Biochemist: The target is an EVE domain-containing protein, with this sequence: MDVFFYWKDFNEDLKAGRVGSFRSNRDKLAELKDGAPDNIWLFKTPKGHKGRVQLLARLRWTDTPVKPVVREPDQSYIFYDPEHASSVRFSDSATEGAIDAASAWVRLHFPTAVRSNFQGENGQQALRGPMIKELERLANSLSTEPFYTPPPKP

The starting binder is: NAYAELLARLRRISPRLARRFQKAMRDSGSSSFAAVVRIFAAVLPDFLADQAARDRRNGRGRRRRRRRERALLDLLAEFQQQHQQQQ

Computed backbone of the complex, before any changes:
């Protein structure tokens, strides 16, 4: 099982180094976590593309946080390893053709999430075998690069 | 072997935690007793925090959760003690 995750603040968080976890006050995140996922597939709606999505990244799930997390009450957390070899961002996923393919895929499988503009729990979905294989085929047509490279240490 | 023993006992107490633990052990690539203790000690607090957060959001019964929590914490302490005795 993998996880679909909608991340509208992707560019800001990545640029700021806010990586390694997601949080939610919704039960769905904890339920997805109980399914022991392997990967998280990240999506957003790019500016000017209302009702459409871009495939951003594939992240390696981890059950142990890479860095300490100060927990807020009533929040559930999922963790990924931003530096794992399997954690990649898709460097050419913003083309019209790539957005068309990702948007068709999400419209096919998660029409309720599209109608809600991915609000609340609709931004987080379980992915089963056939859906994962379809995403892997979409990803194979894209270039990848490491998801996160930390700044050089002093 | 400590991995198989702990996993079997976890499955009887909390199948959800057992799945998380098993996944974390597979990802580590180790089944050593040291890895079993280290990974269980890392996964359990996060799992308990998730359950507490869910219960607060839904108002579900704290008595059942606290009983299971105590059993899991006792199990961690048991394995930590066994590991220390083997060093």
């Amino acid at each position: 099982m993998d996880v679909f995750f909608y991340w509208k603040d992707f560019n800001e968080d990545l640029k700021a180094g806010r990586v390694g976890s997601f949080r939610s006050n919704r039960d769905k995140l904890a339920e997805l976590k109980d399914g022991a996922p392997d990967n998280i597939w990240l999506f957003k709606t790019p500016k000017g593309h209302k009702g459409r999505v871009q495939l951003l990244a594939r992240l390696r799930w981890t059950d142990t946080p890479v860095k300490p997390v100060v927990r807020e009450p009533d929040q559930s957390y999922i963790f990924y390893d931003p530096e794992h070899a399997s954690s990649v961002r898709f460097s050419d996923s913003a083309t019209e053709g790539a957005i068309d393919a990702a948007s068709a895929w999400v419209r096919l499988h998660f029409p309720t999430a599209v109608r809600s503009n991915f609000q609340g729990e609709n931004g987080q979905q379980a992915l089963r075998g056939p859906m994962i294989k379809e995403l892997e085929r979409l990803a194979n047509s894209l270039s990848t690069e490491p998801f996160y490279t930390p700044p050089p240490k002093p | 072997n400590a991995y198989a023993e702990l996993l079997a006992r976890l499955r009887r107490i909390s199948p959800r935690l057992a799945r998380r633990f098993q996944k974390a052990m597979r990802d580590s690539g180790s089944s050593s007793f040291a890895a079993v203790v280290r990974i269980f000690a890392a996964v359990l607090p996060d799992f308990l925090a998730d359950q507490a957060a869910r219960d607060r959001r839904n108002g579900r019964g704290r008595r059942r959760r606290r009983r299971r929590e105590r059993a899991l914490l006792d199990l961690l302490a048991e394995f930590q003690q066994q590991h220390q005795q083997q060093q």

Structural biologist: Every structure and binding effect we discuss is computed, and none is measured.

Biochemist: How would you tag the binder's A71E variant: better, worse or tie?

Structural biologist: A predicted tie. Position 71 is on helix 4, where neither alanine nor glutamate keeps any lasting contact with the target. The starting design remains our template, the best design so far and the basis for the next variant.

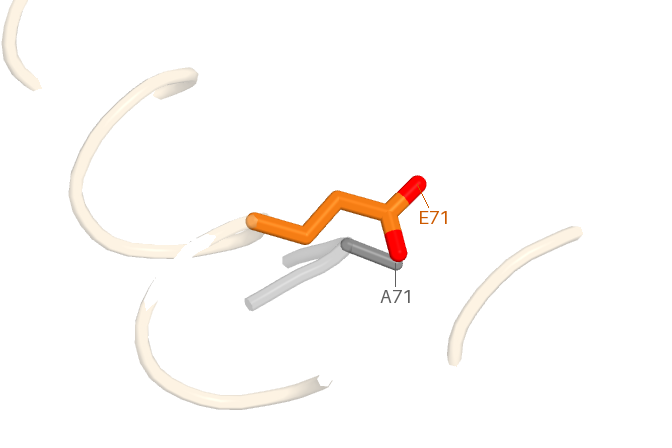
A71E is shown with the old side chain gray and the new one orange; target residues, blue in close-ups, are too distant to appear. Each close-up shows one of several predicted models, with close polar atoms joined by dashes; the discussion ignores those that don't recur across predictions.

Biochemist: Does the K23M variant still hold onto the target as well?

Structural biologist: No, it is predicted to hold less well, so K23 stays. This helix 2 lysine rests against target A36, whereas with methionine the binder cannot be placed reliably. Methionine is similarly long but uncharged, which suggests the charged tip matters.

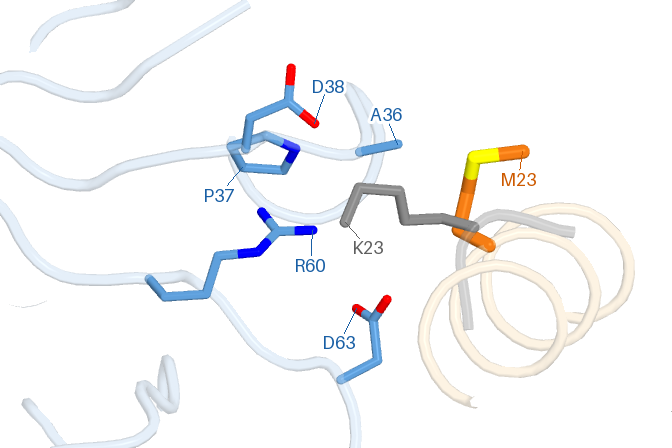
K23M is shown with target A36, D38, R60 and D63.

Biochemist: Does A53K tend to improve or spoil binding?

Structural biologist: It seems to do neither in the prediction. On helix 3, alanine touches only target D74. Lysine adds a salt bridge to target D27 and hydrogen bonds to target S76 and the backbone of target N25. The contacts don't explain why this brings no gain, and the template keeps alanine.

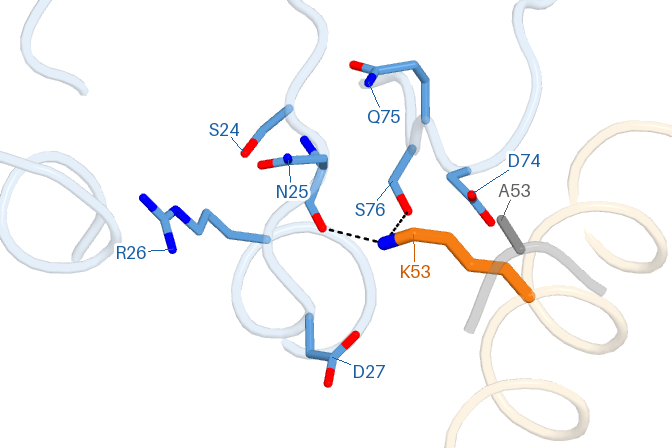
A53K is shown with target N25, D27, D74 and S76.

Biochemist: And A53R: better, worse or tie?

Structural biologist: Another predicted tie, so alanine stays. Arginine also pairs with target D27, and it hydrogen-bonds to the backbones of target N25 and D74. Binder R57 already engages all three, so another arginine may be redundant.

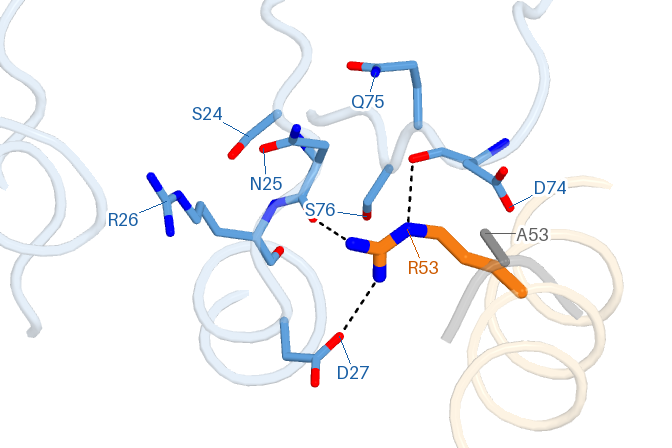
A53R is shown with target N25, D27 and D74.

Biochemist: Does the R16Q variant hold on as well as the template?

Structural biologist: Yes, about as well, by prediction. On helix 2, glutamine still leans on target D34 but loses arginine's salt bridge to it. That bridge looks dispensable, though the template is unchanged.

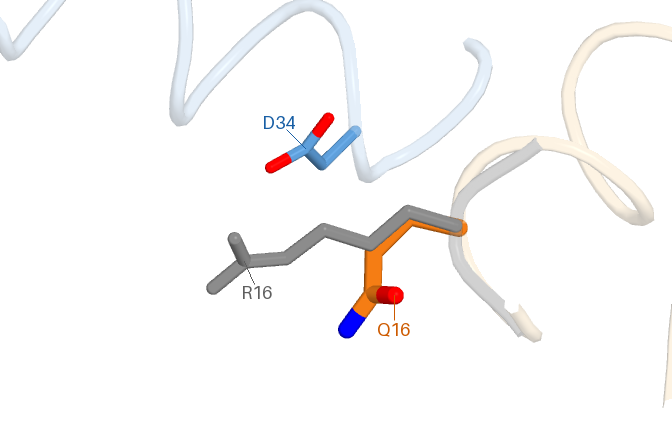
R16Q is shown with target D34.

Biochemist: Does D50T help or harm binding?

Structural biologist: It is expected to do neither, and D50 stays. This helix 3 aspartate forms a salt bridge with target K33, while threonine sits against target A30 instead. Binder R20 also switches its bridge from target D34 to target D63, so gains and losses may cancel.

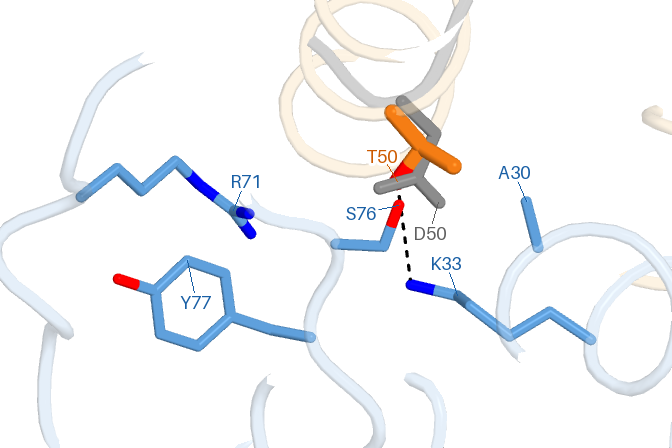
D50T is shown with target A30, K33 and R71.

Biochemist: What tag does R16K get?

Structural biologist: Tie, as computed. Lysine preserves both the packing and the salt bridge with target D34, as one long cation often can for another. The template retains arginine.

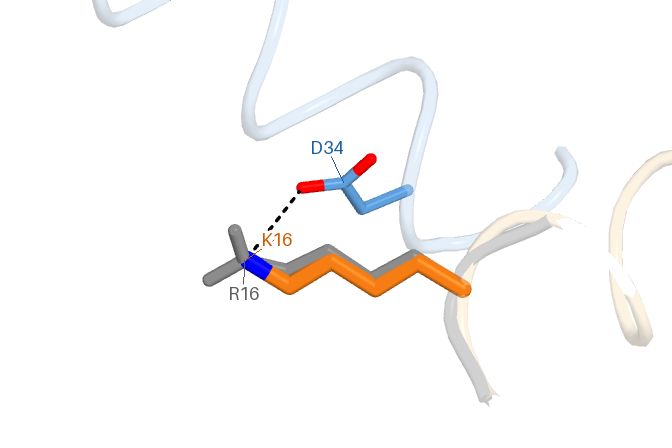
R16K is shown with target D34.

Biochemist: Does the D46N variant keep its hold on the target?

Structural biologist: Yes, and its predicted hold is far better, making it the new template. The helix 3 aspartate has salt bridges to target K33 and R71 and touches target F79. Asparagine trades these for hydrogen bonds to target R71 and the backbone of target D63. Binder R20 also gains a bridge to target D63, and binder R19 meets target A36.

An amide can donate a hydrogen bond to a backbone carbonyl, which a carboxylate cannot. That, along with less negative charge near target D63, probably outweighs the lost bridges.

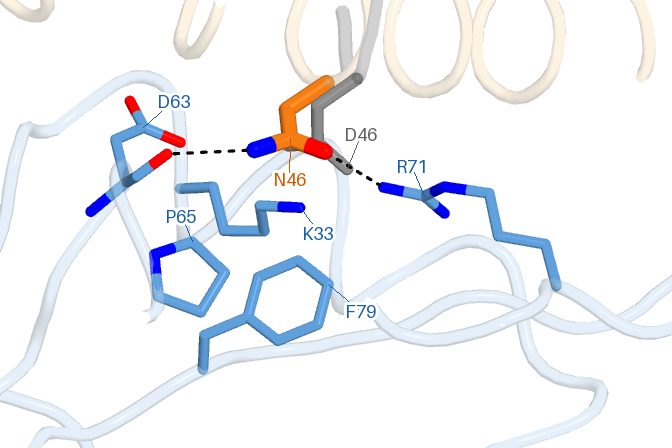
D46N is shown with target K33, D63, R71 and F79.

Biochemist: Does the binder replacement D27Q tend to improve or spoil binding?

Structural biologist: It improves predicted binding and joins D46N in the template. On helix 2, aspartate's salt bridge to target R60 gives way to glutamine's hydrogen bond with the backbone of target W61. The longer, neutral amide seems better suited to reaching that backbone.

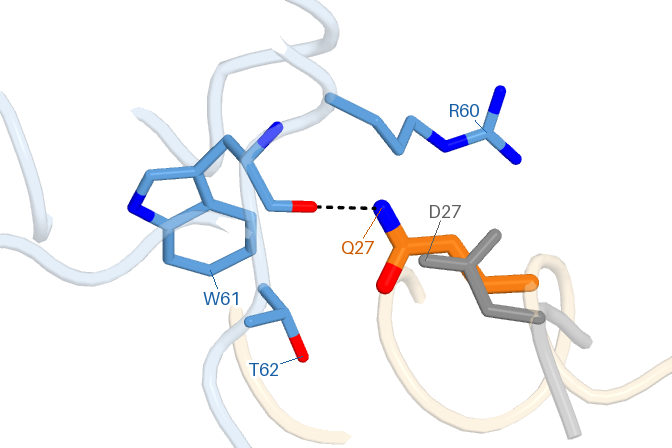
D27Q is shown with target R60, W61 and T62.

Biochemist: Tag the variant combining R19I, R20Q, A24F and N46M.

Structural biologist: Far worse in the prediction, so the template stands. There, binder R19 bonds to the backbone of target D34, and binder R20 bridges to target D34 and D63. Binder A24 grazes target T64, and binder N46 bonds to target D63 and R71. The variant has no dependable placement. Losing so many polar groups is a plausible cause, but no single replacement can be blamed.

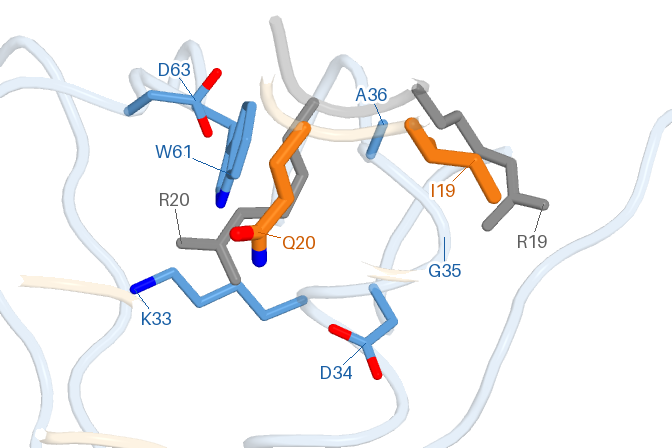
R20Q and R19I are shown with target K33, D34, A36 and D63.

Biochemist: With A49G, D50N, R56M and R57E together, does the binder hold on as well?

Structural biologist: No, its predicted hold is far weaker, and none is kept. Along the template's helix 3, A49 touches target R71, and binder D50 pairs with target K33 and R71. Binder R56 skims target P73 and D74, and binder R57 bridges to target D27. How the variant would sit is uncertain. Reversing a charge beside target D27 and D74 could cause repulsion, and glycine could loosen the helix, but these effects aren't separated.

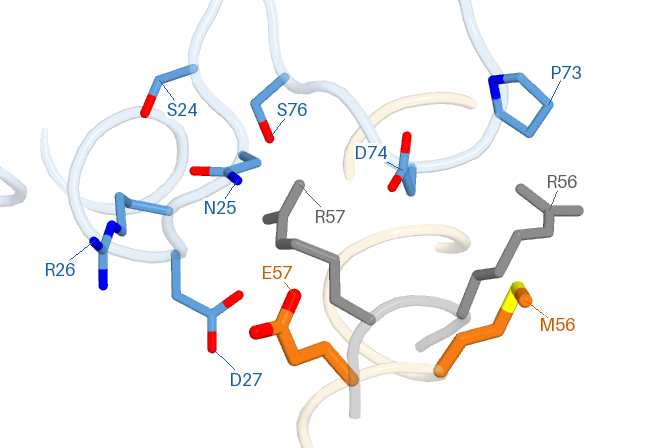
R57E and R56M are laid onto the earlier design's pose, with target N25, D27, P73 and D74.

Biochemist: Does R54L improve binding or spoil it?

Structural biologist: Apparently neither, as modelled, so the template is unchanged. This helix 3 position loses its salt bridge to target D34, and leucine settles against target A30 and E31. Nonpolar contact with that target helix may make up for the lost ion pair.

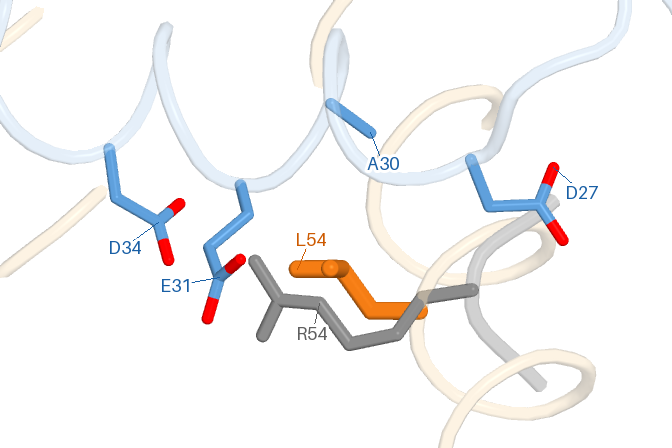
R54L is shown with target A30, E31 and D34, the old binder laid onto the new pose.

Biochemist: Is R20I better, worse or a tie?

Structural biologist: Far worse, by prediction, so R20 stays. Despite lying near the positive target K33, arginine bridges to both target D34 and D63. Isoleucine merely touches target D63, and nearby contacts change too: binder R19 leaves target G35 and A36, and binder K23 swaps target D38 for target D63. A short, branched hydrocarbon seems a poor substitute for a long cation between two carboxylates.

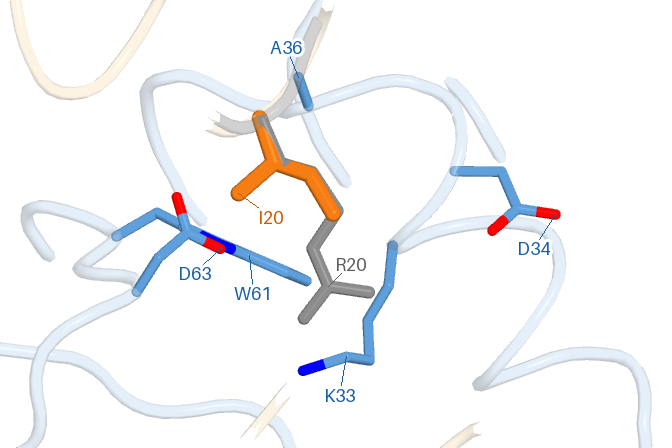
R20I is shown with target K33, D34 and D63.

Biochemist: Does a binder carrying A24S, R54L, N58R and D74A still hold on as well?

Structural biologist: Yes, it is predicted to hold even better, and all four enter the template. Binder S24, like the alanine before it, only brushes the target. Binder L54 gives up the bridge to target D34 and lies against target D27 and A30. At binder position 58, on helix 3, a hydrogen bond to target D27 becomes a salt bridge. Binder position 74, on helix 4, has no persistent contact either way.

The new bridge may contribute, but only R54L has a variant of its own, a tie, so the gain belongs to the group.

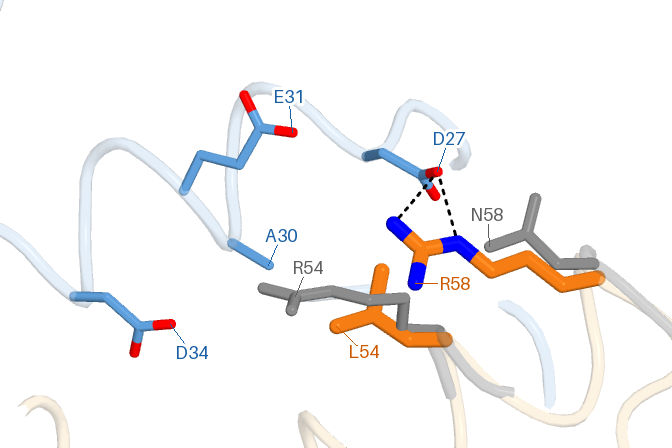
R54L and N58R are shown with target D27, A30 and D34.

Biochemist: Does L54T tend to strengthen or weaken binding?

Structural biologist: Neither, according to the prediction, and leucine stays. The smaller threonine scarcely reaches target D27 and A30, and binder R57 loses its bond to the backbone of target N25. With arginine and leucine also tying earlier, this position appears tolerant.

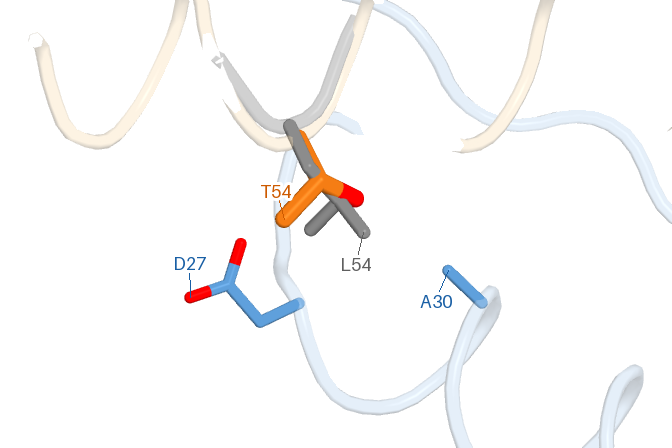
L54T is shown with target D27 and A30.

Biochemist: How do you tag K23Y, V43K, A49W and R58Y together?

Structural biologist: Far worse, as computed, so the template stands. Binder Y23 lies along target D34, G35 and A36, without lysine's bridge to target D38 or its bond to the backbone of target A36. Binder K43 adds a salt bridge to valine's contact with target D63. Binder W49 extends beyond target R71 to target P73, Q75 and Y77, and binder Y58 reduces the bridge with target D27 to a hydrogen bond.

The binder shifts, and its R19 loses contact with target D34 through A36. The bulky rings may force that move, though their individual effects are unknown.

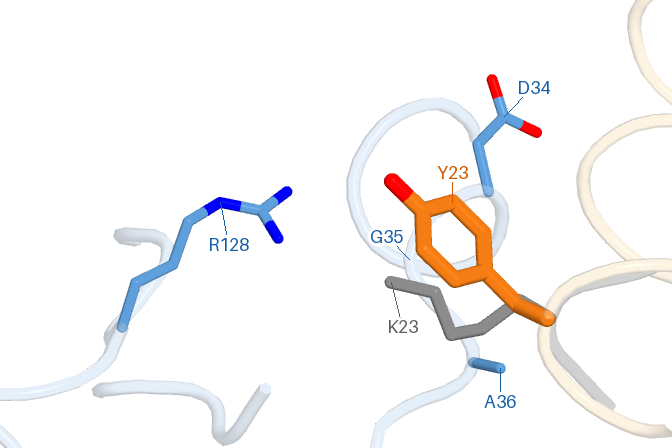
K23Y is shown with target D34, G35, A36 and R128, the old binder laid onto the new pose.

Biochemist: Does the variant with N46E, F47I, D50E and R57N hold on as well as before?

Structural biologist: No, it is expected to hold far less well, and it is set aside. In the template, N46 bonds to target D63 and R71, binder F47 just reaches target D34, and binder D50 pairs with target K33 and R71. Binder R57 links target N25, D27, D74 and S76. The variant gives no trustworthy arrangement to compare. Restoring an acid at 46 and removing the cation at 57 are plausible causes, but neither is isolated.

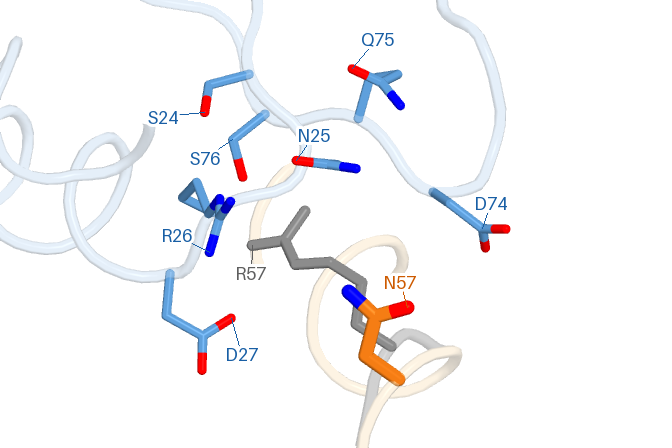
R57N is laid onto the earlier design's pose, with target N25, D27, D74 and S76.

Biochemist: Which design is best overall?

Structural biologist: The template carrying A24S, D27Q, D46N, R54L, N58R and D74A. It is predicted to bind far better than the start, with a confidently modelled interface. Its sequence is: NAYAELLARLRRISPRLARRFQKSMRQSGSSSFAAVVRIFAAVLPNFLADQAALDRRRGRGRRRRRRRERALLALLAEFQQQHQQQQ

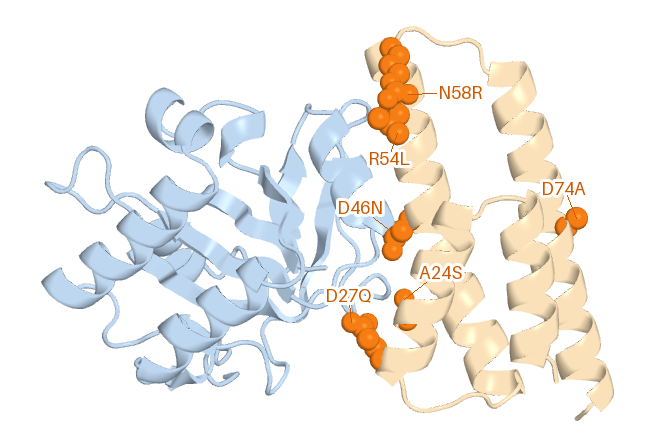
The whole final complex is shown with the target pale blue, the binder pale orange and side chains that differ from the start as orange spheres.

Biochemist: So what does this target want from a binder?

Structural biologist: The predictions favor neutral amides that reach the target's backbone: above all asparagine at binder position 46, for target D63, and also glutamine at 27, for target W61. Both outperform aspartates that form salt bridges. On helix 2 they favor long cations, with binder R20 between target D34 and D63, and binder K23 beside target A36 and D38. Binder R19, R57 and R58 also meet acidic parts of the target, though the evidence for them comes only from combined replacements.

Binder positions 16, 50, 53 and 54 tolerate the single replacements tried, and extra contacts at 53 bring no predicted gain. The predictions argue against hydrophobic side chains at 20 or 23, an acid at 46 and, less certainly, adding several bulky aromatics to the interface at once.